Client: My target is the bacterial large ribosomal subunit protein uL22: MEARAHLTMLRVTPQKTRLVADLIRGKRVSEAESILRFTPRRPAQPLLKLLQSAKANAVNNHDMFEDNLVVAKIMVNEGPVMKRYLPRARGRADLLRKRTSHVTIVLEEKDG

The starting design is a 64-residue minibinder: PIWELYEDIDEDDYEIVRRAARRGMTREEALEFMREMDGDEFTPELEASMTRFIYDVFEEVEAQ

Computed backbone of the complex, before any changes:
């Protein structure tokens, strides 16, 4: 049995997001939370919130035991490109692009 | 590349800040633009990194 949570439109590129995702893959949820809490990288806090969401799903909706949860999978995919314009006093505005990520965390129980 | 010196900054952020500098925005205006771009994801830690990054990029543009 598994529990999932999804994050869309994370304002970090997939490449940078994967660097942090790799830190928690395969870890127990308690260890993963600690890692993310003290990782000084941009995706860490959004991923911590996502992990806590997946944990709540596991406990509340699937009757899993929190102490047995592991990060079985974490997948990072390209999200849509955010578009914004720089302010201009005159002339045309510059269209700027910022890549985003979609992240899925899958938790499973592991006896141990 | 200058954005590679920062663990929480990427190429897209560099391009945005570089264009802000080239069109004559102030460093403070650029910081506020980046804050609005990231919304809730703009933590105090990112703000500190972004501030230093903005100054570095602006100096790069001013030096050509």
């Amino acid at each position: 049995m598994e529990a999932r949570a999804h994050l869309t439109m994370l304002r970090v590129t997939p490449q940078k997001t994967r660097l942090v995702a790799d830190l928690i893959r395969g870890k127990r949820v308690s260890e993963a939370e600690s890692i993310l809490r003290f990782t000084p990288r941009r995706p860490a806090q959004p991923l911590l919130k996502l992990l806590q969401s997946a944990k709540a799903n596991a406990v509340n909706n699937h009757d899993m035991f929190e102490d047995n949860l592991v990060v079985a999978k974490i997948m990072v995919n390209e999200g849509p490109v955010m578009k914004r314009y720089l302010p201009r006093a005159r002339g045309r505005a510059d269209l700027l692009r910022k890549r985003t990520s979609h992240v899925t965390i899958v938790l499973e129980e592991k006896d141990g | 590349p200058i954005w590679e010196l920062y663990e929480d900054i990427d190429e897209d952020d560099y391009e945005i800040v570089r264009r802000a500098a080239r069109r004559g925005m102030t460093r403070e205006e650029a910081l506020e633009f980046m804050r609005e771009m990231d919304g809730d994801e703009f933590t105090p830690e990112l703000e500190a990194s972004m501030t230093r990054f903005i100054y570095d990029v602006f100096e790069e543009v001013e030096a050509q």

How does it sit?

Consultant: Every structure and binding effect here is computed, with none measured at the bench. The binder's acidic side chains meet basic ones on the target: Asp12 pairs with Arg99, Asp13 with Arg42 and Lys98, Asp38 with Arg42, and Glu41 with Arg11. The loop before helix 1 hydrogen-bonds through its backbone to target Lys16 and Arg42. On helix 2, Phe33 rests against target Tyr85, Leu86, Pro87 and Leu96, and Met37 against target Met82, Arg84 and Lys98.

Client: How would you characterise the impact of Glu11Pro + Asp12Ala on the bound state?

Consultant: It is predicted to be destabilised, so the starting design remains the parent sequence. In helix 1, Glu11 only grazes target Arg99, but Asp12 holds it by a salt bridge and a hydrogen bond to its backbone. Neither new residue keeps a steady contact. Losing the aspartate is a plausible cause, though the proline may contribute.

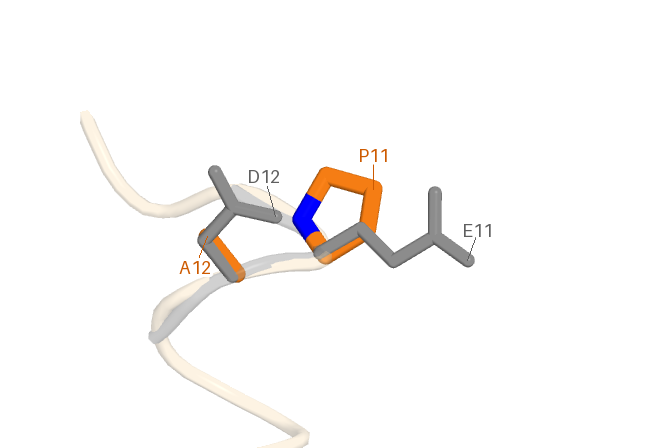
Glu11Pro + Asp12Ala, with the old binder laid onto the new pose: old side chains are gray, new ones orange, and target residues, blue in close-ups, are too distant to appear here. Dashes in these pictures mark polar contacts in a single prediction; a bond that most other predictions lack is treated as absent in the text.

Client: Imagine a binder differing from the parent sequence only by Glu41Gln. How would its affinity compare?

Consultant: Its predicted affinity is higher, and Gln41 is carried forward. This loop residue gives up its salt bridge to target Arg11 but stays against Leu10, and now hydrogen-bonds to the target backbone at Met9 as well as Arg11. An amide can both donate and accept hydrogen bonds, which probably suits this stretch of backbone better than a carboxylate.

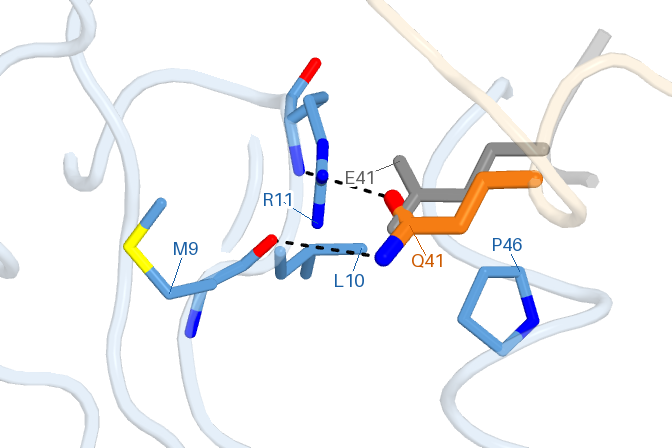
Glu41Gln beside target Met9, Leu10, Arg11 and Pro46.

Client: Is the binder improved by Asp12Glu + Leu46Ile?

Consultant: It appears not; modelled binding worsens sharply. Glu12 keeps the links to target Arg99, and Ile46 in helix 3 touches target Arg42 as leucine does, but binder Asp8 loses its backbone hydrogen bond to that arginine. The longer acid or the branched isoleucine may shift the fit; their effects cannot be separated.

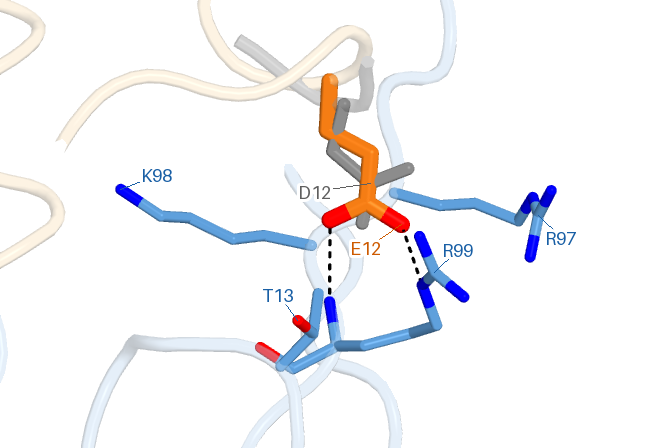
Asp12Glu with target Thr13, Arg97, Lys98 and Arg99.

Client: Does the Met25Leu variant represent an improvement in binding?

Consultant: No; predicted binding is neither better nor worse, so Met25 stays. Either side chain lies against target Pro87, suggesting that this loop position accepts both of these similarly sized hydrophobic residues.

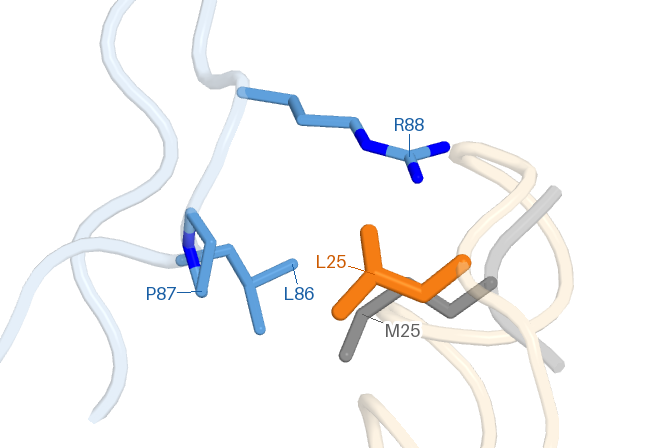
Met25Leu near target Leu86, Pro87 and Arg88.

Client: Asp8Ser: good idea or bad idea for binding?

Consultant: Neither, really. Computed binding holds steady, and Asp8 stays. Serine preserves the loop's contacts with target Arg42 and adds a hydrogen bond to its backbone, without evident benefit. The negative charge here seems dispensable.

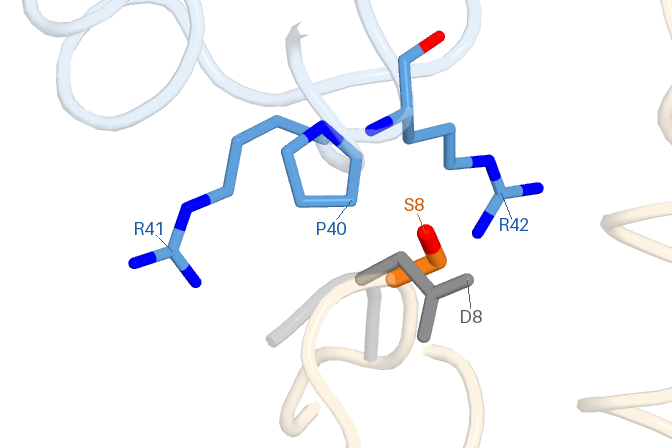
Asp8Ser alongside target Pro40, Arg41 and Arg42.

Client: Should I prioritise Asp12Ile + Phe33Val when choosing which binders to make?

Consultant: No, deprioritise it; predicted binding falls steeply. Ile12 cannot form the aspartate's salt bridge to target Arg99. Val33 reaches only target Leu86, whereas the phenylalanine ring also covers Tyr85, Pro87 and Leu96. A polar anchor and a hydrophobic one are weakened together, and either could account for the fall.

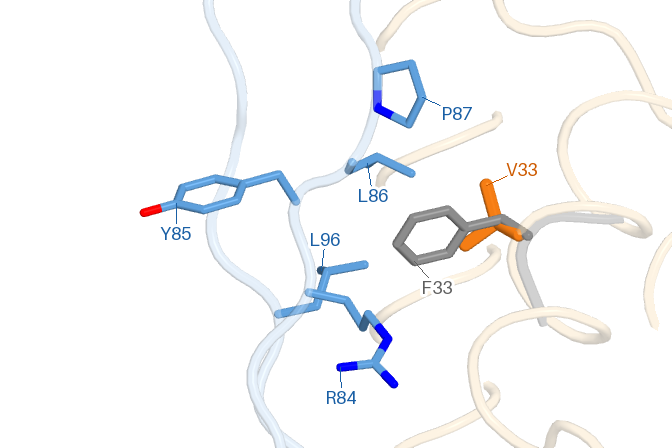
Phe33Val facing target Arg84, Tyr85, Leu86, Pro87 and Leu96.

Client: What does Ile9Met + Arg52Ala do to the bound state?

Consultant: It is strongly stabilised in the prediction, and both replacements join the parent sequence. Their own contacts do not explain why: binder Met9 makes the same backbone hydrogen bond to target Lys16 as isoleucine, and position 52 in helix 3 has no steady contact either way. Nearby, binder Glu7 gains a backbone hydrogen bond to target Lys16, and binder Asp8 engages target Arg41 and Arg42 more fully. The loop may settle better, but neither replacement can take sole credit.

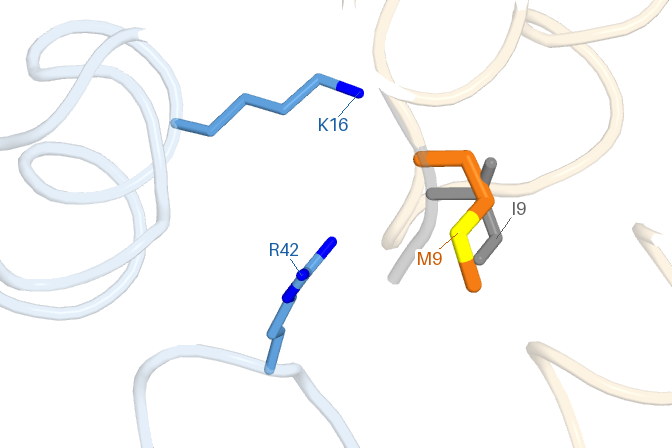
Ile9Met with target Lys16 and Arg42.

Client: Suppose the only change to this parent sequence is Asp12Gln. How would affinity compare?

Consultant: Much lower affinity is expected. Gln12 still touches target Lys98 and hydrogen-bonds to the backbone of Arg99, but loses the salt bridge and the contact with Arg97. Binder Glu7 and Asp8 also lose hydrogen bonds. Charge probably matters here, and the earlier glutamate variant hints that length does too, although it carries a second replacement.

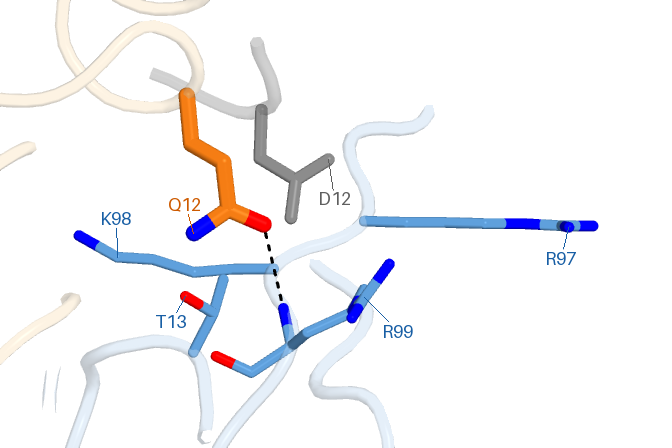
Asp12Gln among target Thr13, Arg97, Lys98 and Arg99.

Client: Does Met37Phe make this a better binder?

Consultant: Apparently not; computed binding is far worse. Phenylalanine meets the same target residues, Met82, Arg84 and Lys98, and retains the backbone hydrogen bond to Arg11, so its contacts explain little. Perhaps the rigid ring fits less well than flexible methionine, since binder Met25 and Asp38 each lose a contact.

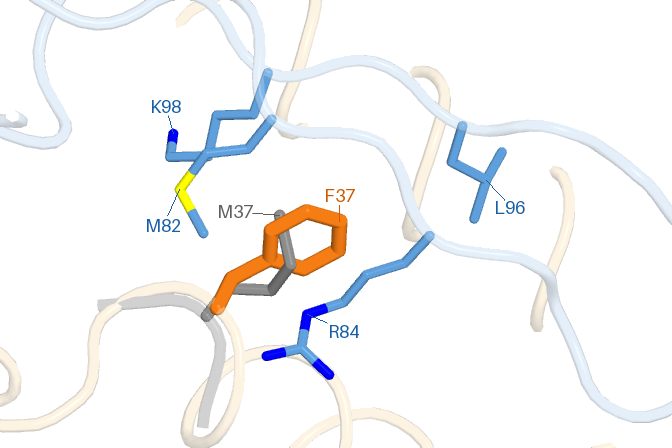
Met37Phe against target Met82, Arg84, Leu96 and Lys98.

Client: Is the Ala20Ile + Leu46Phe variant an improvement?

Consultant: No, a predicted regression. Ile20 in helix 1 sits against target Leu86, which alanine only brushes, and Phe46 remains on target Arg42. However, binder Glu7 and Asp8 lose backbone hydrogen bonds, and binder Asp10 loses its salt bridge to target Lys98. Added bulk at either site may unseat that loop.

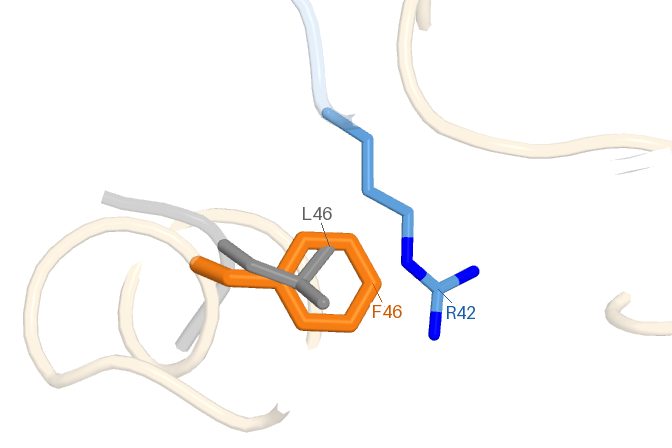
Leu46Phe next to target Arg42.

Client: And Asp13Glu, good or bad for binding?

Consultant: Bad; modelled binding drops. This helix 1 residue still bridges target Arg42 and Lys98, and now leans on the lysine too. Yet binder Asp8, Asp12 and Met37 each lose a contact, so accommodating the extra methylene may disturb the surrounding interface.

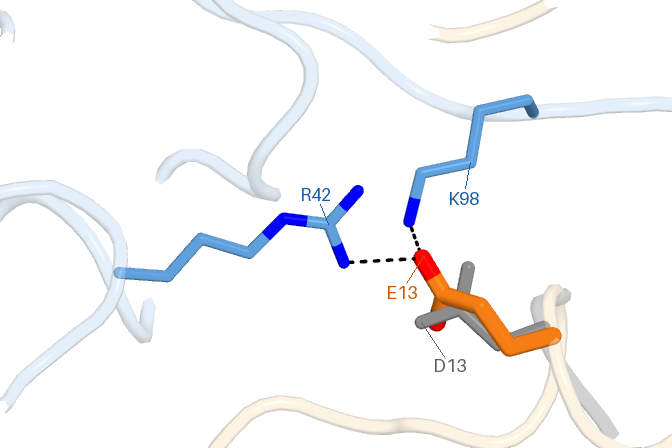
Asp13Glu with target Arg42 and Lys98.

Client: Should Asp10Glu + Asp38Leu be high on my list to make?

Consultant: No, move it down; binding is expected to fall. In the loop, Glu10 keeps the salt bridge to target Lys98 and adds contacts with Val12, Thr13 and Lys16. In helix 2, Leu38 touches target Arg11 and Arg42 but forfeits the salt bridge to the latter. Removing an acid from between arginines may outweigh the additions, though neither replacement is seen alone.

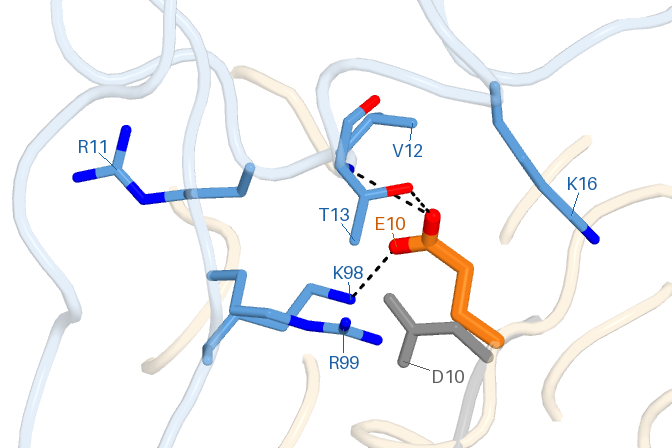
Asp10Glu amid target residues including Val12, Thr13, Lys16 and Lys98.

Client: How would you describe the effect of Glu7Pro on the bound state?

Consultant: It is predicted to be stabilised, and Pro7 enters the parent sequence. The salt bridge to target Arg41 goes, but proline still rests on that arginine and keeps the backbone hydrogen bond to target Lys16. Binder Arg19 and Arg23 gain hydrogen bonds to the target backbone at Ala93 and Arg88, respectively. Proline restricts backbone motion and may hold the loop in a suitable shape.

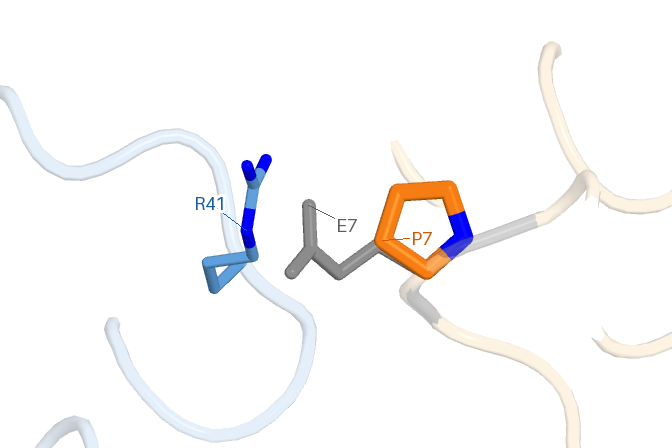
Glu7Pro beside target Arg41.

Client: Picture that parent sequence with just Asp8Tyr added. Where would its affinity stand?

Consultant: Lower, by prediction. Tyrosine adds contact with target Pro40 but drops the hydrogen bond to the backbone of Arg42, while binder Pro7 loses its bond to target Lys16. Since serine is tolerated in an earlier parent sequence, bulk is a likelier problem than lost charge.

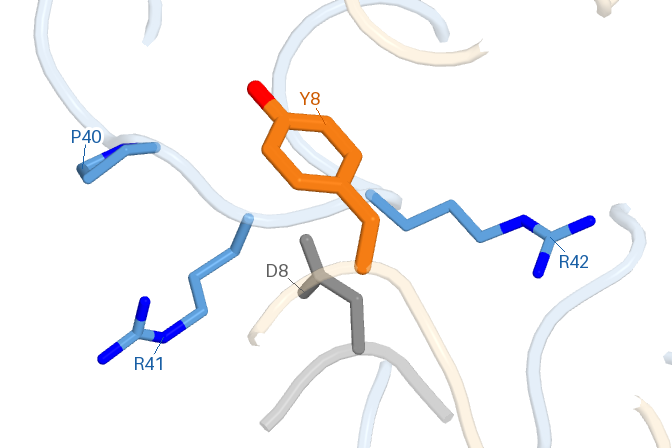
Asp8Tyr near target Pro40, Arg41 and Arg42.

Client: Is the binder improved by Asp10Ala + Phe33Leu?

Consultant: It seems not; computed binding weakens. Ala10 has no charge to pair with target Lys98. Leu33 keeps target Leu86 and Leu96 and picks up Arg84, but lets go of Tyr85 and Pro87. The missing salt bridge, the missing ring or both could be responsible.

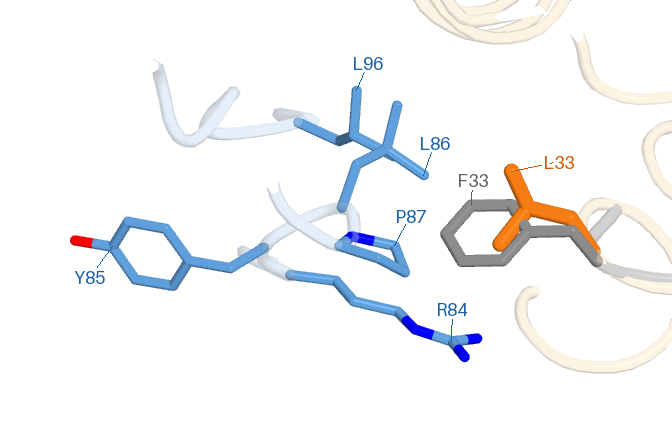
Phe33Leu with target Arg84, Tyr85, Leu86, Pro87 and Leu96.

Client: Does the Met9Gln variant mark an improvement in binding?

Consultant: No, a large predicted regression. The backbone hydrogen bond to target Lys16 survives, so the residue's direct contact offers no explanation. Elsewhere, binder Asp8, Arg23 and Asp38 lose contacts. Isoleucine and methionine are both hydrophobic, and may support the loop in a way that polar glutamine cannot.

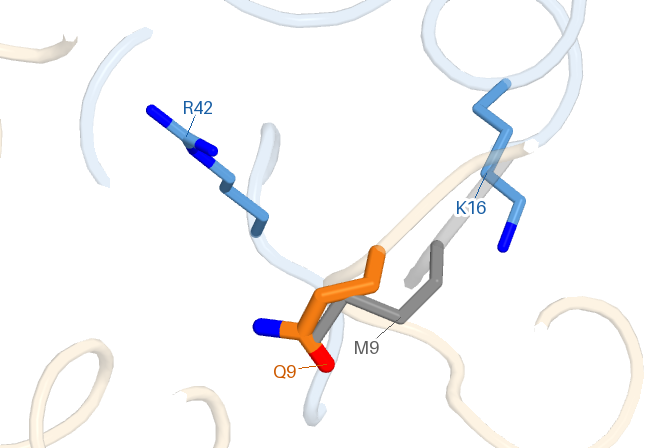
Met9Gln near target Lys16 and Arg42.

Client: Which design comes out best overall?

Consultant: The one carrying Glu7Pro + Ile9Met + Glu41Gln + Arg52Ala, which has a confidently modelled interface and is predicted to bind far better than the start: PIWELYPDMDEDDYEIVRRAARRGMTREEALEFMREMDGDQFTPELEASMTAFIYDVFEEVEAQ

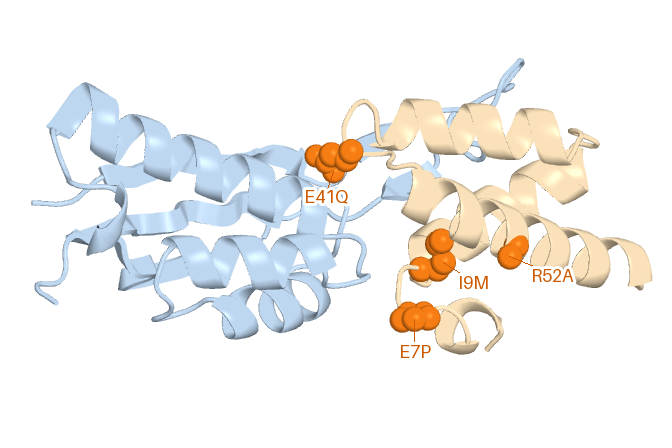
The whole final complex, with the target pale blue, the binder pale orange and the side chains that differ from the start as orange spheres.

Client: So what does this target want from a binder?

Consultant: The predictions favour short acids facing its basic residues: binder Asp12 at target Arg99, and binder Asp13 between target Arg42 and Lys98. Binder Asp10 and Asp38 appear worth keeping too, as does the Phe33 ring across target Tyr85, Leu86, Pro87 and Leu96, though that evidence comes from paired replacements. They also favour flexible methionine at binder position 37, and an amide at 41 to meet the target backbone at Met9 and Arg11.

In the binder loop facing target Lys16, Arg41 and Arg42, they prefer proline at 7, a small residue at 8 and a hydrophobic one at 9, where methionine does best in company with Ala52. They argue against neutralising binder Asp12, lengthening Asp13, putting glutamine at 9, or placing aromatic rings at 8 or 37. Extra contacts at one position tend not to pay when the loop's backbone hydrogen bonds are lost in exchange.